# Nanobody variants against a Streptomycetaceae phosphoglycolate phosphatase

The target was a phosphoglycolate phosphatase from Streptomycetaceae, or possibly one domain of it. The site comprised a helix end, the loop leading from it into the next helix, and a neighboring helical patch.

Target sequence: MILVLWDIDRTLLYVGETDRLVYREVFQQVVGRPPAVLPARGTGVTMPLAVRELLASNDVPSEDIERLTGDIIERMPGQLANHREDLLTQGQLMPGALAALVAVRQSDLFIPSIVTGNLRRSAEIKLDTFGLSSYVDSGVGGYASDNSHRPALVRIAQERAEKVYGEPFDRSNTVIVGDSLQDVITGREGGAPVIGVASGKTPAAELTNYGADRVIPDLTDVVGLLQLITDVVRSE

Starting nanobody (VHH): QLQLVESGGGLVQAGGSMRLSCAASGSFSYPLEGWHRQAPGKQRELVAAILGRSTFYDDSVKGRFTISRDNTKNTVYLQMNSLKVEDTAVYYCARKDLYSPSPFYWGQGTQVTVSS

Computed backbone of the complex, before any changes:
Amino acid sequence: MILVLWDIDRTLLYVGETDRLVYREVFQQVVGRPPAVLPARGTGVTMPLAVRELLASNDVPSEDIERLTGDIIERMPGQLANHREDLLTQGQLMPGALAALVAVRQSDLFIPSIVTGNLRRSAEIKLDTFGLSSYVDSGVGGYASDNSHRPALVRIAQERAEKVYGEPFDRSNTVIVGDSLQDVITGREGGAPVIGVASGKTPAAELTNYGADRVIPDLTDVVGLLQLITDVVRSE
Amino acid sequence: QLQLVESGGGLVQAGGSMRLSCAASGSFSYPLEGWHRQAPGKQRELVAAILGRSTFYDDSVKGRFTISRDNTKNTVYLQMNSLKVEDTAVYYCARKDLYSPSPFYWGQGTQVTVSS
């Protein structure tokens, strides 16, 4: 079987307005003032690293950054859960996302799961809110809660999938589907081919130049995507 | 074009029940369908929504209201039980295409009045 590791933000769904609101609110709760700047959008950086940059970019003393990062991370999923209505009313699915998830889930060839920069609880909230939870095995995913180093999440997901499905996973039967340079780096350094999706902030040429094994414009060609998943693991 | 027609509103005593219906003349491939309400002098707020088989409820109505869908009639229902005076509002049926940043499509609204 092939382990299919989906990215979430800007690959399956876009909730940037709600994410930014939650960063702003939790920063104010923890630091006691509003932030002047928010983390860069669409980078795919894990939430712990984005929070550290948020604190540094808003004049928080370097000696406080580690402790306050922990305080912010602890609060982020609960605050996101308070905004489920906003996720639905202000967010959207990326083109083809549901049909692609359904098709991968229905195939006996594939095990759909997640590798994401989100904390696990935040990822689960987003997937559940958009009605996507039944199309992935979130239990064998890799999340920012597991490790702030995104490439390490590939091996974590592979080990979890082996334990549940009873077969080994490595580069020959794992694929990442994601939109950002961090997804490409995750595959390159974590040991999985990457299908880059040019629906996010990163142009197709940049995804290719960073080493994406294939690049597609979006998820709307579902039949093409299923074939591409099998092709990229074979060519490795 | 898409038209949404609400029905079922009116006057009811506190503790009573009422069912709202919203019939649609068109469809989206993955619609967020729901009910919003607006009390006098207040902002419109989401009451309940349905997306595929998933449902969402505002905390103020959870356990009392039930949203459901009849696919054969292309109709969404809001069953409102244990009604309170605070539930008095104009109720709007709404739909959003989740593949689009476009705003919600709205019905004309139906008045629900809960008397003590």

All structures and binding outcomes described here were computed, and none was measured. Numbering is sequential along each chain and follows no antibody scheme. Each variant was made from the current lead and compared with it, beginning with the starting nanobody.

## CDR3 along the helix end and loop

The first swap was K96Y in CDR3, where the lysine had only grazed target L88, T89 and G91. Predicted binding was far weaker. The variant could not be placed on the target with confidence, perhaps because a rigid ring fitted poorly against the helix end.

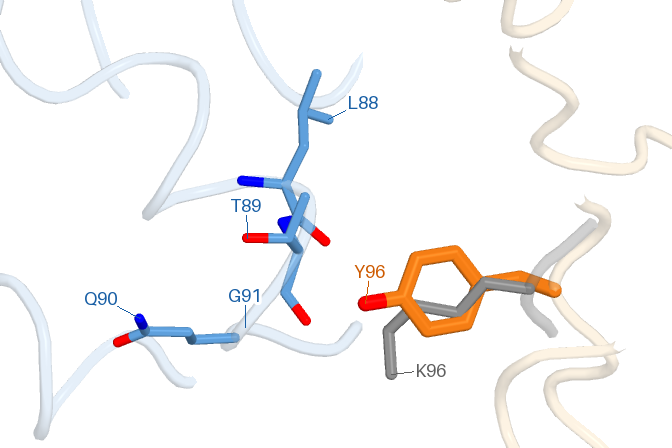
K96Y overlaid on the earlier design's pose, with the old side chain in gray, the new one in orange, and target L88, T89, Q90 and G91 in blue. Each close-up shows one of several predicted models, with close polar atoms joined by dashes; the text counts only contacts that most of the models share.

K96M replaced the same lightly engaged lysine with a flexible, uncharged side chain. It too ranked far lower and gave no reliable complex. Since methionine is close to lysine in shape, the position probably needed a charged, hydrogen-donating tip as well as reach.

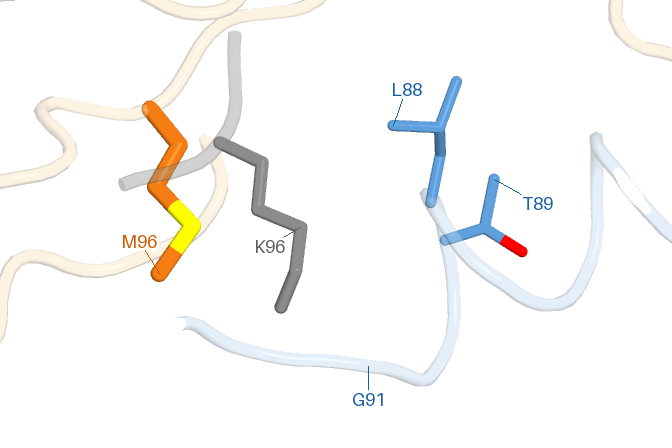
K96M overlaid on the earlier design's pose, beside target L88, T89 and G91.

Y99R changed a CDR3 tyrosine that lay along target L93, M94, P95 and G96 and hydrogen-bonded to the backbone of target L98. The predicted effect was strongly negative, and the binding geometry became uncertain. A long cation may have been unwelcome where this largely nonpolar loop entered a helix, since the start of a helix carries partial positive charge.

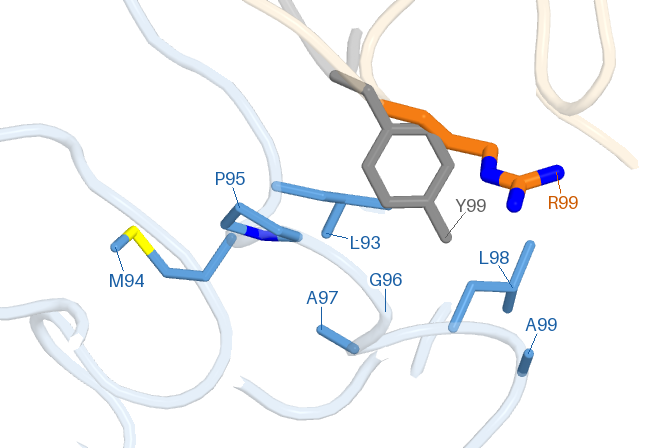
Y99R beside the target stretch from L93 to A99.

## CDR2 and CDR3 across the site

F56Y/K96R combined two swaps. In CDR2, F56 had rested against target R84, while K96 made its glancing contacts at the helix end. Predicted affinity was higher, and the variant became the current lead.

Y56 kept the contact with target R84 and also reached L88. R96 hydrogen-bonded to the backbone of target L88, T89 and G91, although binder L98 stopped packing against target L93. Helix ends expose carbonyl oxygens, which suit arginine's broad, positive group of hydrogen donors. That was a plausible source of the gain, but neither swap was tested alone.

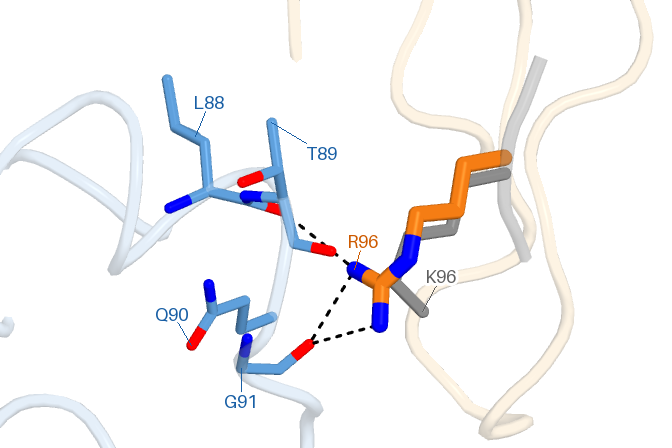
The K96R swap beside target L88, T89, Q90 and G91.

R53D reversed the charge of a CDR2 residue that had no lasting contact with the target. The variant ranked higher and took over as the current lead. D53 found no stable partner either, though binder L98 regained its packing against target L93. Direct contacts at position 53 did not explain the gain, which may have come from a change in charge or loop shape.

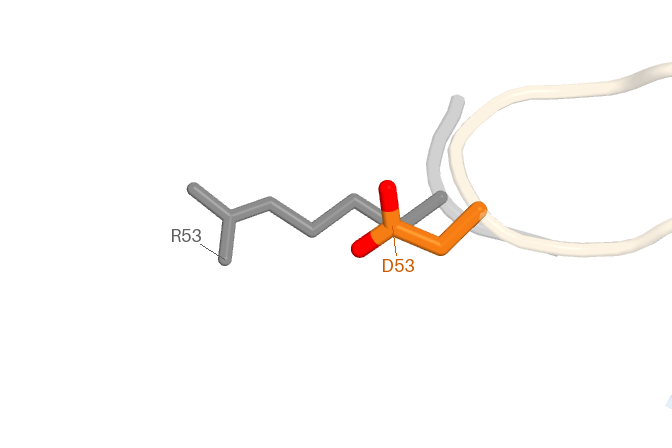
R53D, with no target residue near enough to be drawn.

R96Y replaced the arginine that bonded to the backbone of target L88, T89 and G91 and leaned against T89. Predicted affinity was much lower. No dependable binding mode emerged, as with the earlier tyrosine here. Taken together, the swaps at this position suggested a need for a long, positive side chain.

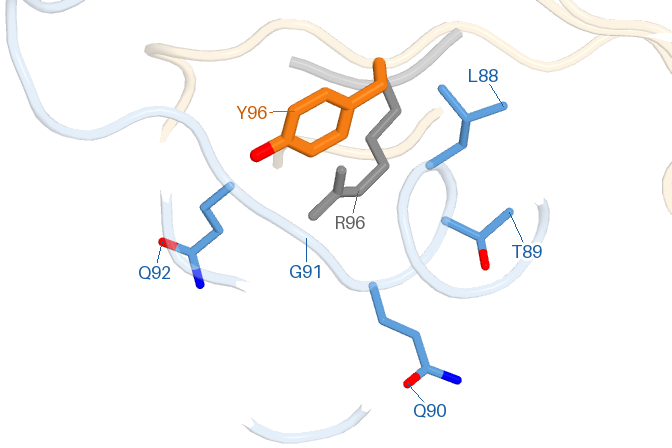
R96Y overlaid on the earlier design's pose, beside target L88 through Q92.

S54H/Y99I altered both loops. In CDR2, S54 had brushed target D128 and G131, while Y99 covered target L93, M94 and P95 and bonded to the backbone of target L98. Predicted binding was weaker, and neither swap was kept.

H54 settled against target D128, but I99 retained only a faint contact with target L93, and binder L98 lost its packing there. A branched, nonpolar residue may have fitted poorly at 99, or histidine may have been too bulky at 54. The pair did not separate these possibilities.

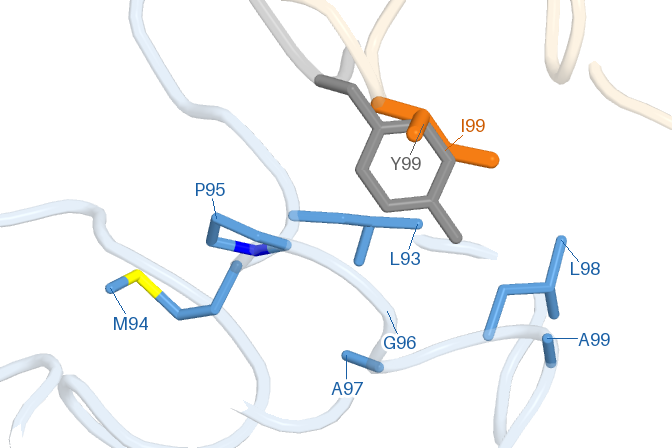
The Y99I swap beside target L93 through A99.

L98M changed the binder's CDR3 leucine, which sat against target L93 and F130 and shared a backbone-to-backbone hydrogen bond with L93. The predicted effect was strongly positive, making this the current lead.

M98 kept the backbone bond and the contact with target F130, but did not pack against L93. Elsewhere, binder S54 gained a hydrogen bond to the backbone of target D128. An unbranched, flexible side chain may have let the loops seat more comfortably, though these modest contact changes did not fully account for so large a gain.

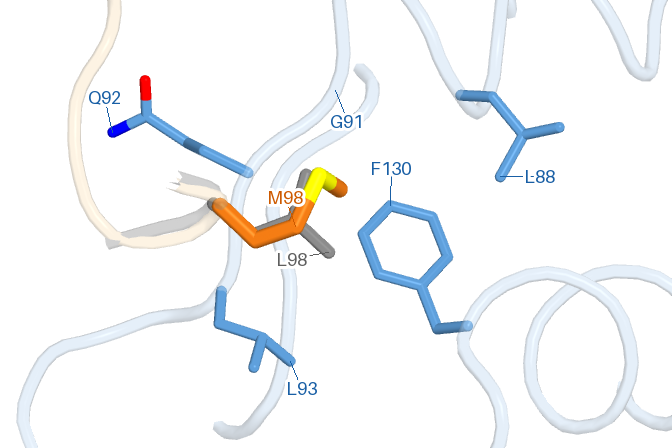
Binder swap L98M among target L88, G91, Q92, L93 and F130.

## CDR1 between the loop and the neighboring helix

Y30L replaced a CDR1 tyrosine that lay against target L93 and L98 and hydrogen-bonded to the backbone of target F130 and G131. It ranked lower than the current lead.

L30 preserved both nonpolar contacts but lost the hydrogen bonds. Binder S54 also lost its bond to target D128, while Y99 picked up target G96. Hydrophobic contact alone seemed insufficient here.

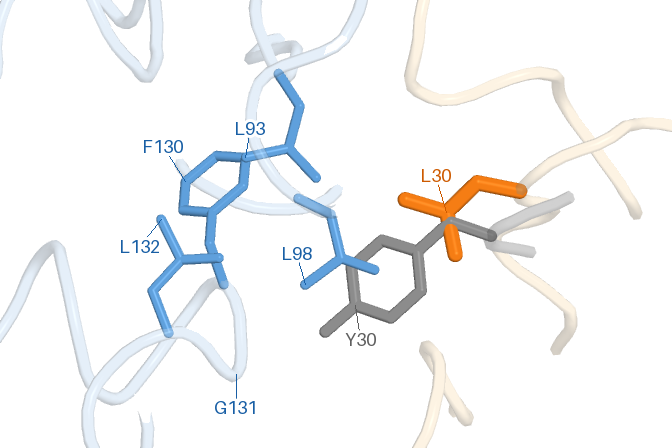
Y30L near target L93, L98, F130, G131 and L132.

Y30R exchanged the same tyrosine, with its packing and backbone bonds, for a long, charged hydrogen donor. Predicted affinity was lower, and Y30 stayed.

R30 reproduced both kinds of contact, and a close approach between the negative charges of binder D58 and target E85 disappeared. The contacts therefore did not explain the loss. Tyrosine may have done the same work at less cost than a flexible cation that had to shed water beside two leucines.

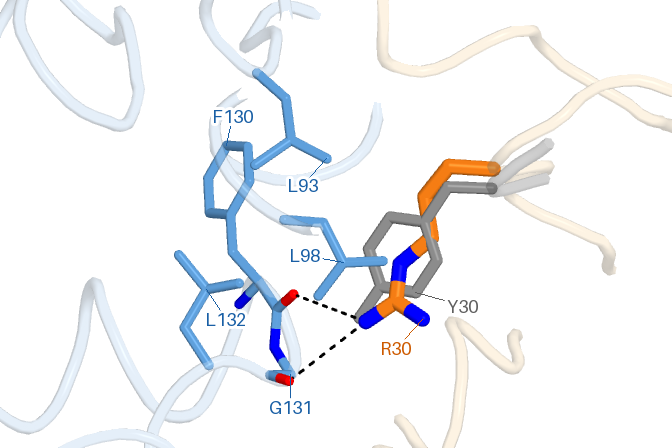
Y30R near target L93, L98, F130, G131 and L132.

## The CDR2 and CDR3 edges

D53G removed a CDR2 side chain that by then just skimmed target S134. Predicted binding was essentially unchanged, so the current lead kept D53. Glycine made no persistent contact, which suggested that the earlier gain at this position owed more to removing arginine than to adding aspartate.

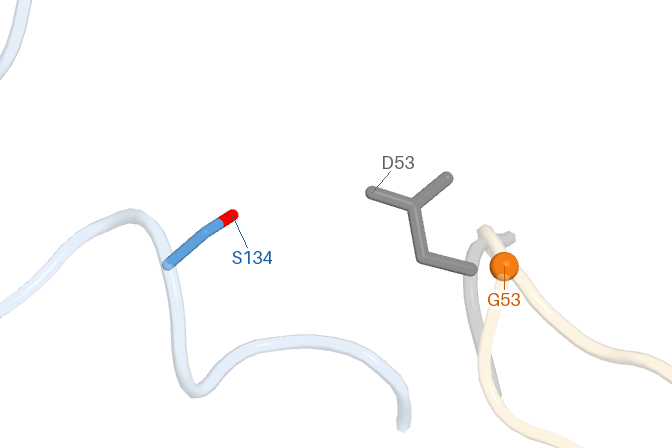
D53G near target S134.

S100L enlarged a CDR3 residue in marginal contact with target Q92. The predicted effect was neutral, and the swap was not carried forward. Leucine touched Q92 just as lightly, and binder R96 lost its bond to target T89. The added nonpolar bulk apparently found little to cover.

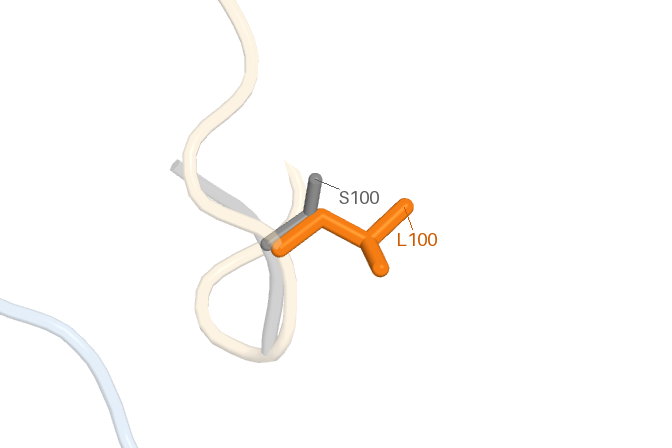
S100L, with no target residue within drawing range.

S54D put a negative charge on the CDR2 position that hydrogen-bonded to the backbone of target D128. The variant ranked lower.

D54 made only slight contact with target D128 and G131. Binder Y30 lost its bond to target G131 and Y56 lost contact with target E85, although R96 gained packing against T89. Aspartate's side chain cannot normally donate a hydrogen bond as serine's does, and repulsion from target D128 may have added to the cost.

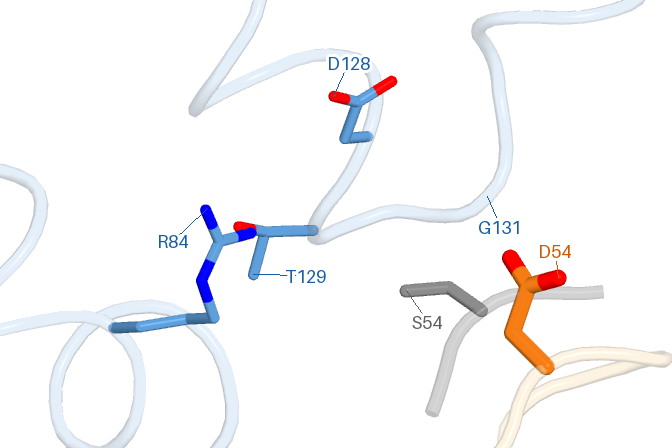
S54D with target R84, D128, T129 and G131.

## Contacts with the target's leucines

Y99N shortened the CDR3 residue that spanned target L93, M94 and P95 and bonded to the backbone of target L98. Predicted affinity was about the same, and the current lead retained tyrosine.

N99 only grazed target L93 and L98. Binder L46 gained a backbone hydrogen bond to target E85 and M98 reached target L88, while R96 lost its bond to T89. These shifts may have offset the lost packing. The ring was evidently dispensable in this background, so the arginine result probably reflected more than its removal.

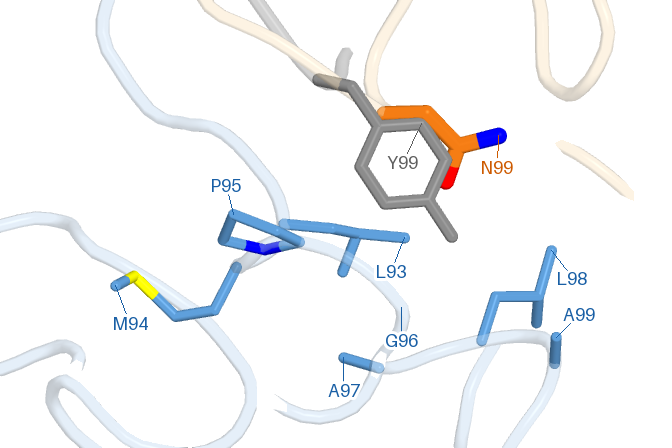
Y99N beside target L93 through A99.

L32I moved the branch point of a CDR1 side chain that rested on target L88. The predicted effect was negative, and leucine was kept. I32 still contacted L88, but binder Y56 lost its packing against target E85, and D58 no longer sat near that glutamate. Branching closer to the backbone may have nudged the neighboring interface out of position.

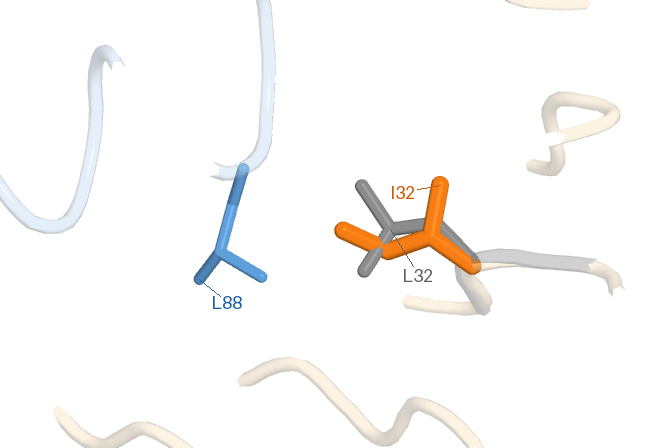
L32I beside target L88.

## The whole interface

The best design overall was the L98M variant, carrying R53D/F56Y/K96R/L98M relative to the start. It ranked far higher than the starting nanobody, and its interface was predicted with confidence.

Final sequence: QLQLVESGGGLVQAGGSMRLSCAASGSFSYPLEGWHRQAPGKQRELVAAILGDSTYYDDSVKGRFTISRDNTKNTVYLQMNSLKVEDTAVYYCARRDMYSPSPFYWGQGTQVTVSS

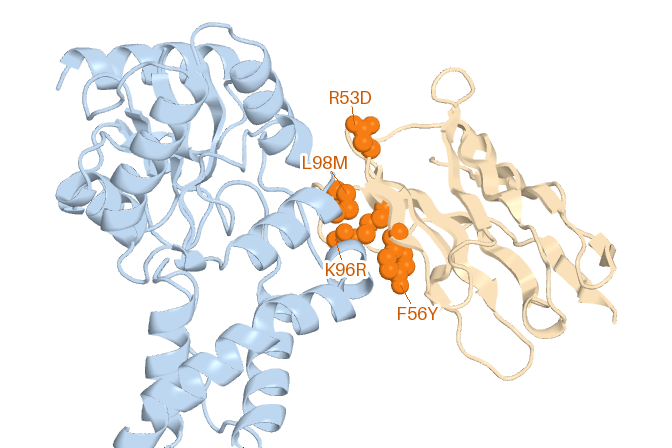
The final complex, with the target in pale blue, the binder in pale orange, and the side chains changed by R53D/F56Y/K96R/L98M as orange spheres.

## What this target wants from a binder

The predictions favored hydrogen bonds to the target's exposed backbone, surrounded by well-fitted nonpolar contacts. Binder position 96 needed a long, positive hydrogen donor facing target L88, T89 and G91. Arginine served best, although it arrived together with Y56, which lay against target R84, E85 and L88. Methionine was strongly preferred to leucine at binder 98, next to target F130.

In CDR1, the predictions favored tyrosine at 30 for combined packing and backbone bonding, and leucine at 32. In CDR2, they favored a small, neutral donor such as serine at 54. Binder L46, L51 and F104 contacted target E85, F130 and T89 respectively, but were never varied. There was more freedom at binder 99 (tyrosine or asparagine), 53 (aspartate or glycine) and 100 (serine or leucine).

The predictions weighed most heavily against tyrosine or methionine at 96 and arginine at 99. They also disfavored arginine at 53, aspartate at 54, leucine or arginine at 30, isoleucine at 32, and the S54H/Y99I pair.